# A nanobody meets a DUF192 protein, swap by swap

Our starting design is a nanobody of 113 residues, modeled against a DUF192 domain-containing protein from Pseudomonadota. It sits with all three CDRs and part of its framework against a patch of target loops, while CDR2 reaches toward a neighboring helix. Every structure and binding effect we discuss is computed, and none has been measured.

Here is the target: MTRAGRFGALALAVLWGTASAAASDARLPLRIGPHAFQVELAATPQQRQRGLMGRTHLAADGGMLFVFEQPGRHCFWMHDTPLPLSIAFIDSAGRIASLADMQPRTETPHCPSADVRYALEVRQGEFQRRGITARMQVGGLPQ

And here is the starting nanobody: QVQLQESGGGLVQPGGSLRLSCAASGTTDILIFAGWYRQAPGKERELVASIQTNSPPYYAESVEGRFTISRDNVKNTLYLQMNSLKPEDTAMYYCRDILSDSWGQGTQVTVSS

This is the structural model for those sequences.
Amino acid sequence: MTRAGRFGALALAVLWGTASAAASDARLPLRIGPHAFQVELAATPQQRQRGLMGRTHLAADGGMLFVFEQPGRHCFWMHDTPLPLSIAFIDSAGRIASLADMQPRTETPHCPSADVRYALEVRQGEFQRRGITARMQVGGLPQ
Amino acid sequence: QVQLQESGGGLVQPGGSLRLSCAASGTTDILIFAGWYRQAPGKERELVASIQTNSPPYYAESVEGRFTISRDNVKNTLYLQMNSLKPEDTAMYYCRDILSDSWGQGTQVTVSS
């Protein structure tokens, strides 16, 4: 009885493809009803604090998704933010709790109507133009 | 209605330290989102630091690494620890409860040799 030791090497077919460093260009697709957005992600405390400060340009289907570790009353303002924005506050189930338009370079607080885990900032008016309102579901949210 | 009273300002030499205090009283939700502002002679009032519950503090670039904002929820007091003070830090310092848009009367900080 010869027991041939077979080392199961899982041959991962690594195709030649340069490890292109595209992580800095990643966009997250989101959907709200028939409407698609391609958004930047702010998931770390540092990314969330910077947000869209200093930004002067944003595509009509662009935006920034803020992701919080814990649900809460996460308030936003427009300190050092020259671009007019709208915000959708999104609860842990992915439903829009409330929306607001935010005036550039103001320090007026905008707070959600309920505990939220996400906030989506887009160019001001883009939610209204698409008929996006409270209680609508947001698809594509990271868990 | 939130009422705010600052204290702890004064005259200090360059490189010195001061700790500002802002005692708050009023209804619920005191100092949930709060900040320190300053206004130097001939300049616009500017945000120095802010704090919001469950978020890291924000600091203006000019004070990052030298100033520390903190909050004591038992005493309902907002603090600004100011280290390595410079003459350009000379200003009237104001506490603000951002959610209620309430302001204190201010405390003067003067940094001079």

We number sequentially along each chain, without an antibody numbering scheme.

Look first at the target's W77, which is surrounded by the binder's F33, L47, S50 and I98. Nearby, the binder's F33 and L99 rest against target C75 and P109, and binder Q52 hydrogen-bonds to the backbone of C75. The target's E107 makes hydrogen bonds with binder Y37 and, through its backbone, with binder R96. Toward the helix, binder P56 touches target P45, the backbone of binder P57 bonds to target Q49, and binder Y58 lies against target Q49 and H79.

A script chooses the swaps, all of them in the binder. Each design is made from the best so far, which we call the parent, and is compared with it.

## 1. N54D

The N54D form of the binder is predicted to grip the target about as tightly as the parent. This CDR2 position makes no lasting contact with the target as either asparagine or aspartate. The swap adds a negative charge with little change in shape, and in this pose the charge apparently has nothing to act on. We keep the parent.

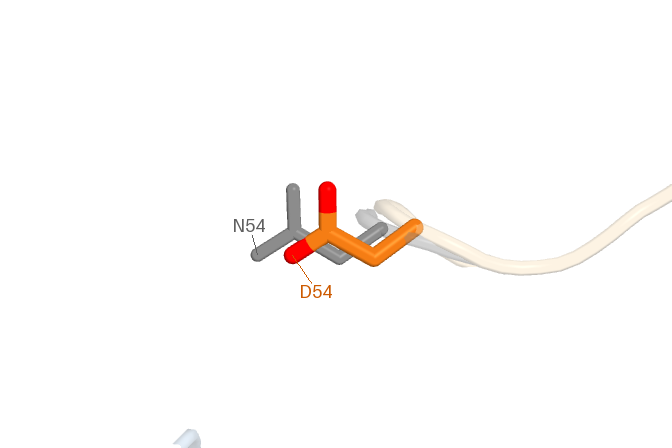
Close-up of N54D, with the old side chain in gray and the new one in orange; target residues, blue in these close-ups, are too far away to be drawn here. Only one of the repeated predictions is pictured each time, with dashes for its possible hydrogen bonds; some don't hold up in repeat predictions, and the text doesn't count them.

## 2. S55F

When we model S55F, the complex is essentially unaffected. The serine, also in CDR2, has no persistent partner, whereas phenylalanine reaches the target's F68. Binder P56 also comes against target Q49, and binder Y58 gains a hydrogen bond to target D80. These look like useful additions, and the contacts don't explain why they bring no net gain. The parent stays.

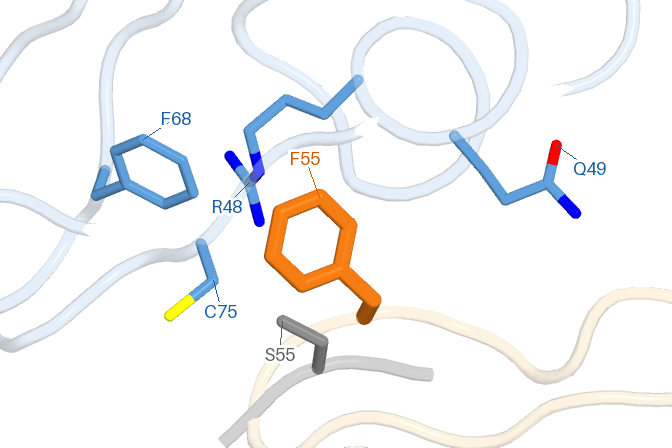
The S55F swap, with target residues R48, Q49, F68 and C75.

## 3. L99F

L99F is expected to weaken the complex greatly. In the parent, this CDR3 leucine lies against the target's C75 and P109. Phenylalanine keeps C75 but trades P109 for C111, and binder F33 loses its hold on P109 as well. Both side chains are hydrophobic, so the trouble is probably shape: the broad, flat ring seems unable to settle where the branched leucine does. We keep L99.

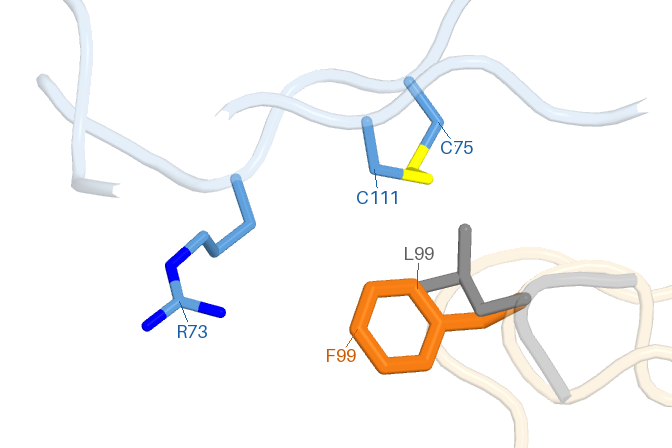
L99F with target R73, C75 and C111, the old binder laid onto the new pose.

## 4. S50G

Introducing S50G sharply lowers predicted binding. The serine, in CDR2, sits against the target's W77. Glycine has no side chain to offer, so that contact disappears, and the nanobody settles in a different position. Even a small side chain may be an important part of the wall around a tryptophan, though glycine could also be loosening the backbone. S50 stays.

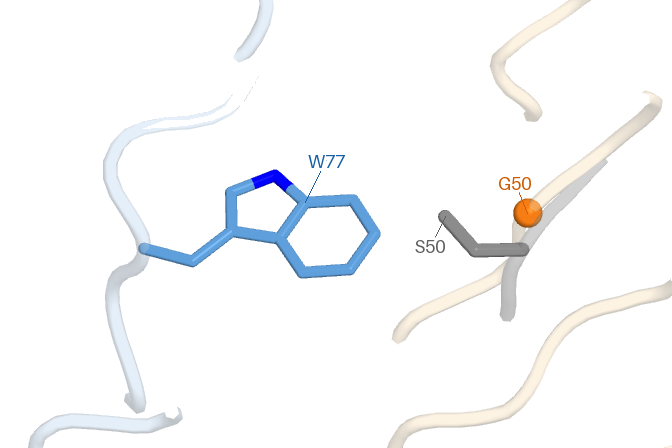
The S50G swap beside the target's W77.

## 5. P56M

For the P56M variant, predicted binding improves. The CDR2 proline touches only P45 on the target's helix, while methionine keeps that contact and extends to Q46. The extra reach could be the reason. But notice that replacing proline also frees the backbone and restores its amide hydrogen, and this comparison cannot separate those effects. P56M becomes the parent.

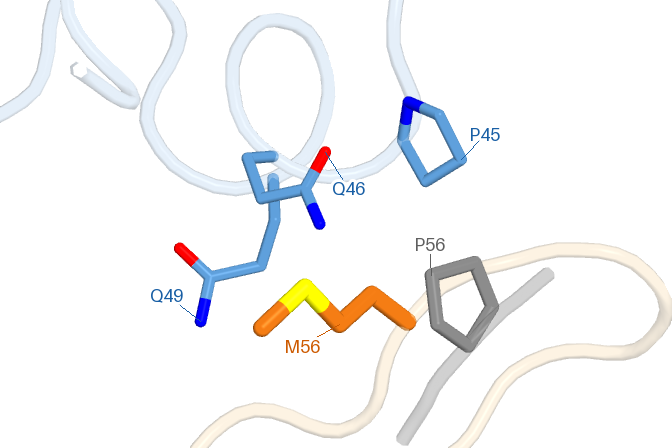
P56M shown with the target's P45, Q46 and Q49.

## 6. P57S

The P57S form is predicted to grip the target far less tightly. The proline's backbone hydrogen-bonds to target Q49, whereas serine only grazes that residue, and the binder repositions. Its M56 leaves target P45 and Q46 for F68. Its R96 gains a salt bridge with target E107 but gives up the bond to that residue's backbone.

Serine has the same backbone carbonyl as proline, so I would infer that what we lose is the ring's control over the shape of CDR2. We keep P57.

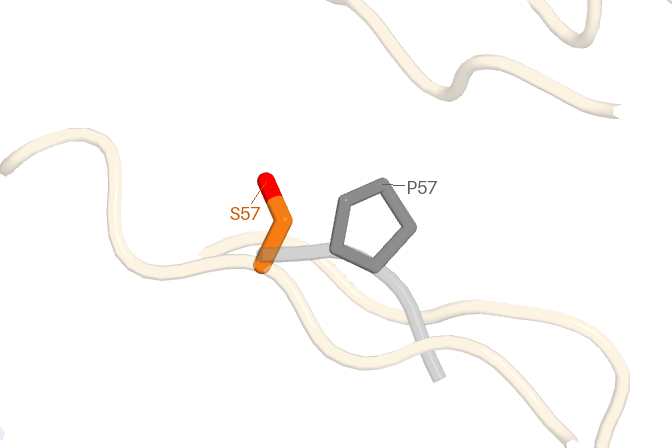
Close-up of P57S, with no target residue near enough to be drawn.

## 7. S50I and R96N

When S50I and R96N are modeled together, the complex is strongly destabilized. In the parent, S50 in CDR2 touches target W77, and R96 in CDR3 bonds to the backbone of target E107. The variant cannot be placed reliably on the target, so we have no new contacts to read. Isoleucine may crowd the tryptophan, and asparagine may be too short to reach E107, but we cannot assign the loss to either swap. Neither is kept.

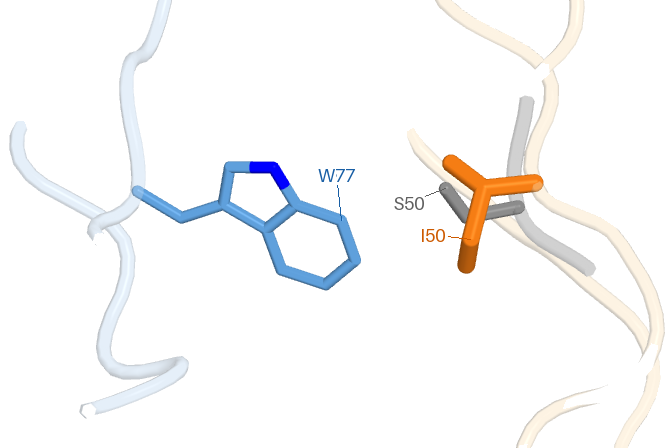
The S50I swap of this pair, with the target's W77.

## 8. Y58D

Y58D is expected to weaken the complex severely. By now this CDR2 tyrosine lies against the target's Q49, M53 and H79, and hydrogen-bonds to H79. Aspartate bonds to Q49 and touches target R6 in an altered pose, but M53 and H79 are left behind. A short, charged side chain presumably cannot replace a ring that spans the helix and the nearby loops. The tyrosine stays.

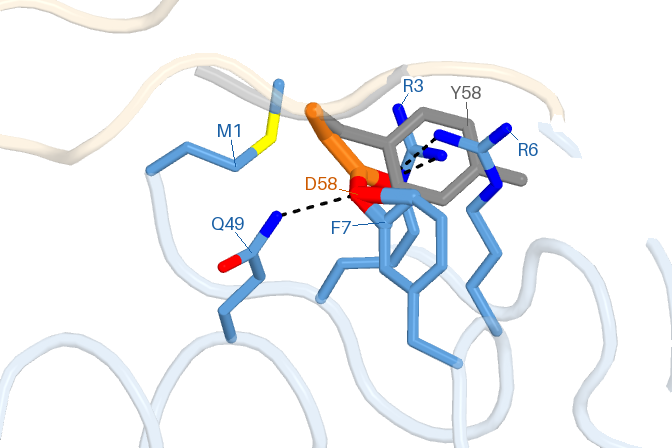
Y58D with target M1, R3, R6, F7 and Q49, the old binder laid onto the new pose.

## 9. Q52N and I98V

Introducing Q52N and I98V together raises predicted binding. Each swap shortens a side chain by one carbon. In CDR2, N52 keeps the hydrogen bond to the backbone of target C75, although it no longer nestles against that residue. In CDR3, V98 touches target W77 and P109 just as isoleucine does.

The larger changes are along CDR2. The backbone of binder N54 now bonds to target R48, binder S55 meets target Q49, and binder M56 makes a backbone-to-backbone bond with target P45. Binder P57 loses its bond to Q49. The loop seems to seat better against the helix, though neither swap can claim the credit alone. Both go into the new parent.

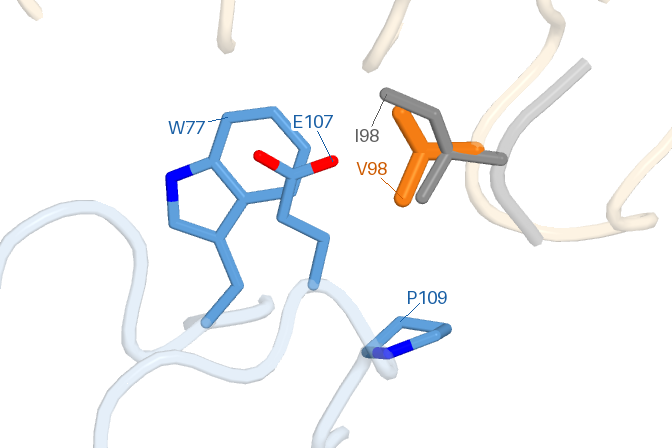
The I98V swap of this pair, with target W77, E107 and P109.

## 10. S55A

For the S55A variant, predicted binding is about unchanged. Serine now rests against the target's Q49, and alanine keeps that contact while also touching R48. This suggests that the hydroxyl contributes little and that a methyl group does the job equally well. With no clear gain, we keep the serine.

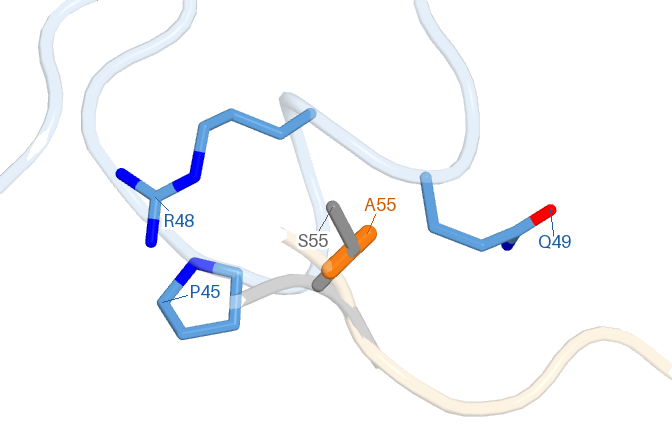
S55A alongside the target's P45, R48 and Q49.

## 11. N54L

The N54L form is predicted to hold the target much more weakly. In this parent, N54 touches target F68, hydrogen-bonds to target H74, and bonds through its backbone to target R48. Leucine touches F68 and H74 but makes neither bond. The damage spreads along CDR2: N52 loses its bond to target C75, S55 leaves target Q49, and M56 loses its bond to target P45.

Recall that aspartate was tolerated here, in an earlier parent where the position was not engaged. Both results fit the idea that a small polar residue supports this turn in a way leucine cannot. N54 stays.

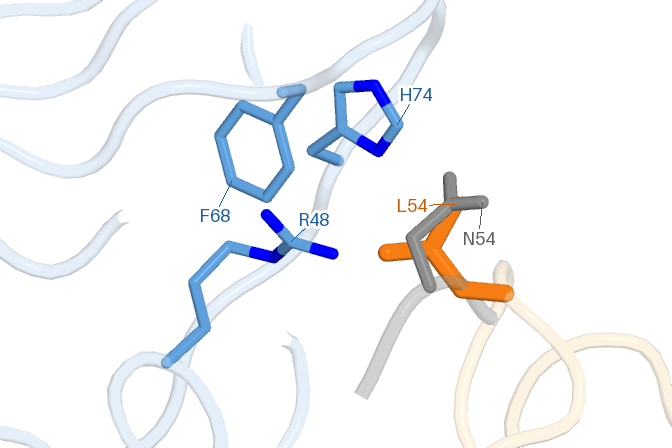
N54L shown with target R48, F68 and H74.

## 12. V98W

When V98W is modeled, the complex is heavily destabilized. Tryptophan touches the same target residues as valine, W77 and P109, so we have to look at its neighbors. Binder S50 loses contact with target W77, binder Y37 no longer rests against target E107, and binder R96 loses its bond to the E107 backbone. The bulky indole likely props apart surfaces that valine or isoleucine allows to meet. We keep valine.

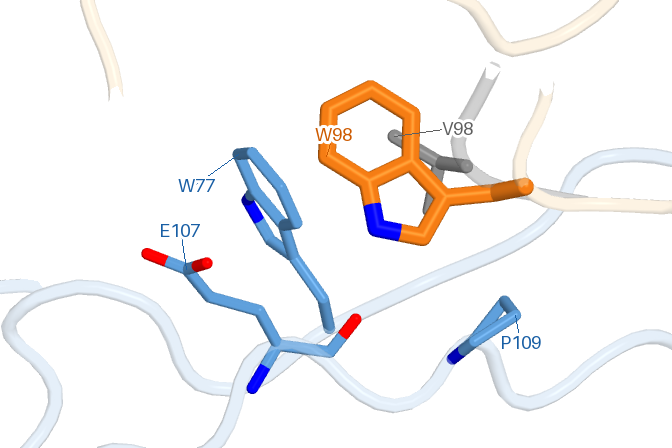
V98W with the target's W77, E107 and P109.

## 13. F33Y

F33Y is expected to weaken the complex drastically. This CDR1 phenylalanine sits against the target's C75 and W77, and with tyrosine no trustworthy arrangement of the complex emerges. The only addition is a hydroxyl. It may lack room, or be buried without a partner, but we have no contacts with which to check either idea. F33 stays.

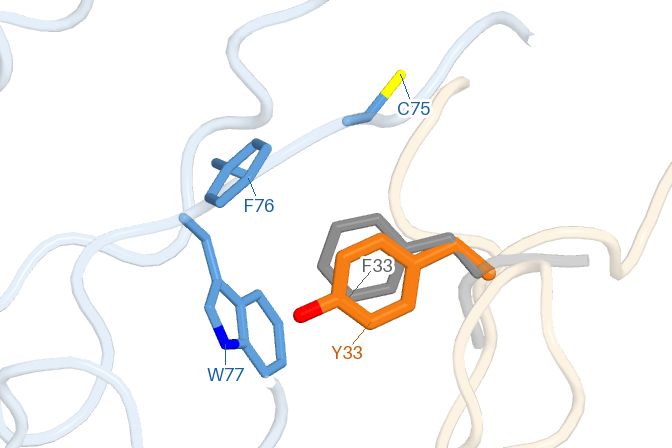
F33Y with target C75, F76 and W77, the variant laid onto the earlier design's pose.

## 14. S55G

Introducing S55G lowers predicted binding by a wide margin. Glycine gives up the serine's contact with target Q49, and CDR2 rearranges. Binder N52, N54 and M56 lose their hydrogen bonds to target C75, R48 and P45, respectively. Binder T53 takes over at C75, and binder P57 regains its bond to Q49, evidently without making up the difference.

Alanine is tolerated here, as was phenylalanine in an earlier parent. So the loop probably needs some side chain at this position to restrain its backbone. We keep S55.

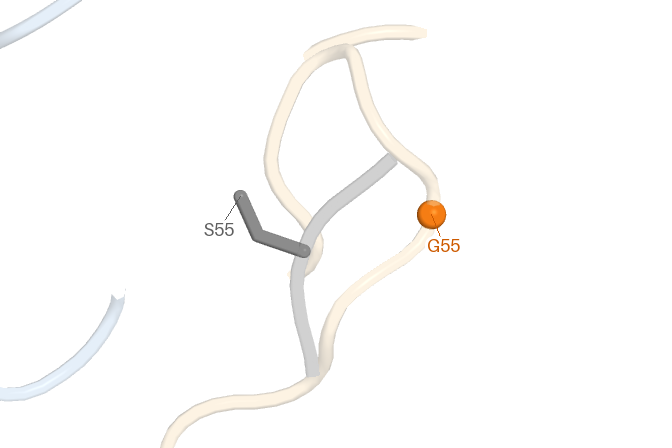
S55G with the old binder laid onto the new pose and no target residue close enough to be drawn.

## 15. M56A

For the M56A variant, predicted binding improves. Alanine loses methionine's contact with target Q49, but still touches P45 and Q46 and keeps the backbone-to-backbone bond with P45.

So the long side chain is dispensable. Methionine and alanine both have a backbone amide hydrogen, which proline lacks, and alanine may fit against the helix with less flexible bulk to hold still. We carry M56A forward.

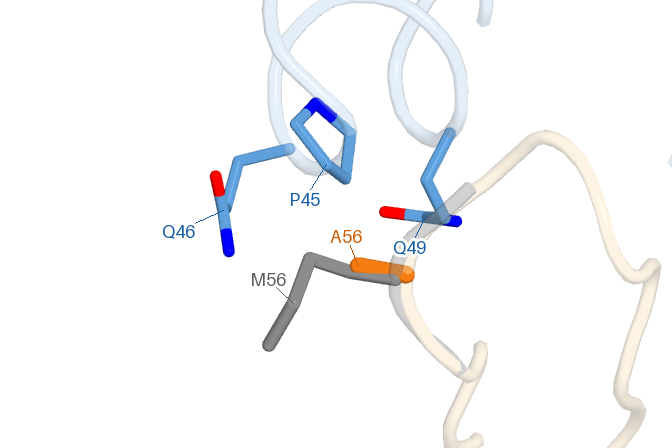
M56A shown with the target's P45, Q46 and Q49.

## What this target wants

The design with M56A is the best overall. It differs from the start by Q52N, P56A and I98V, is predicted to bind far better, and has a confidently modeled interface.

Here is its sequence: QVQLQESGGGLVQPGGSLRLSCAASGTTDILIFAGWYRQAPGKERELVASINTNSAPYYAESVEGRFTISRDNVKNTLYLQMNSLKPEDTAMYYCRDVLSDSWGQGTQVTVSS

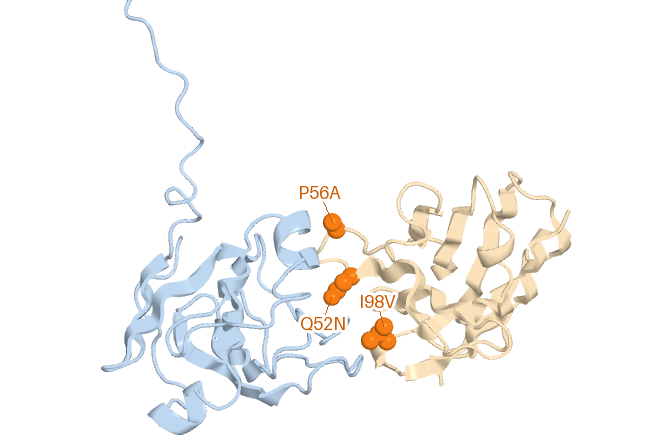
The whole final complex, with the target in pale blue, the binder in pale orange and the side chains that differ from the start as orange spheres.

Around the target's C75, W77 and P109, the predictions favor a close, largely hydrophobic fit. On the binder, that means phenylalanine at 33, serine at 50, a compact branched residue such as valine at 98, and leucine at 99. Binder L47 completes this surface, and Y37 and R96 hold target E107, although none of these three is tested alone.

Toward the target's helix, the predictions favor a well-shaped CDR2 that can hydrogen-bond through its backbone. It has asparagine at 52, adopted together with V98, and asparagine at 54. Serine or alanine suits 55, alanine suits 56, and proline suits 57. Tyrosine at 58 spans the target's Q49, M53, H79 and D80.

What the predictions disfavor is added bulk at binder positions 33, 98 and 99, glycine at 50 or 55, leucine at 54, and giving up the rings at 57 or 58. They favor small side chains that let CDR2 lie against the helix, while the fit around the target's W77 stays intact.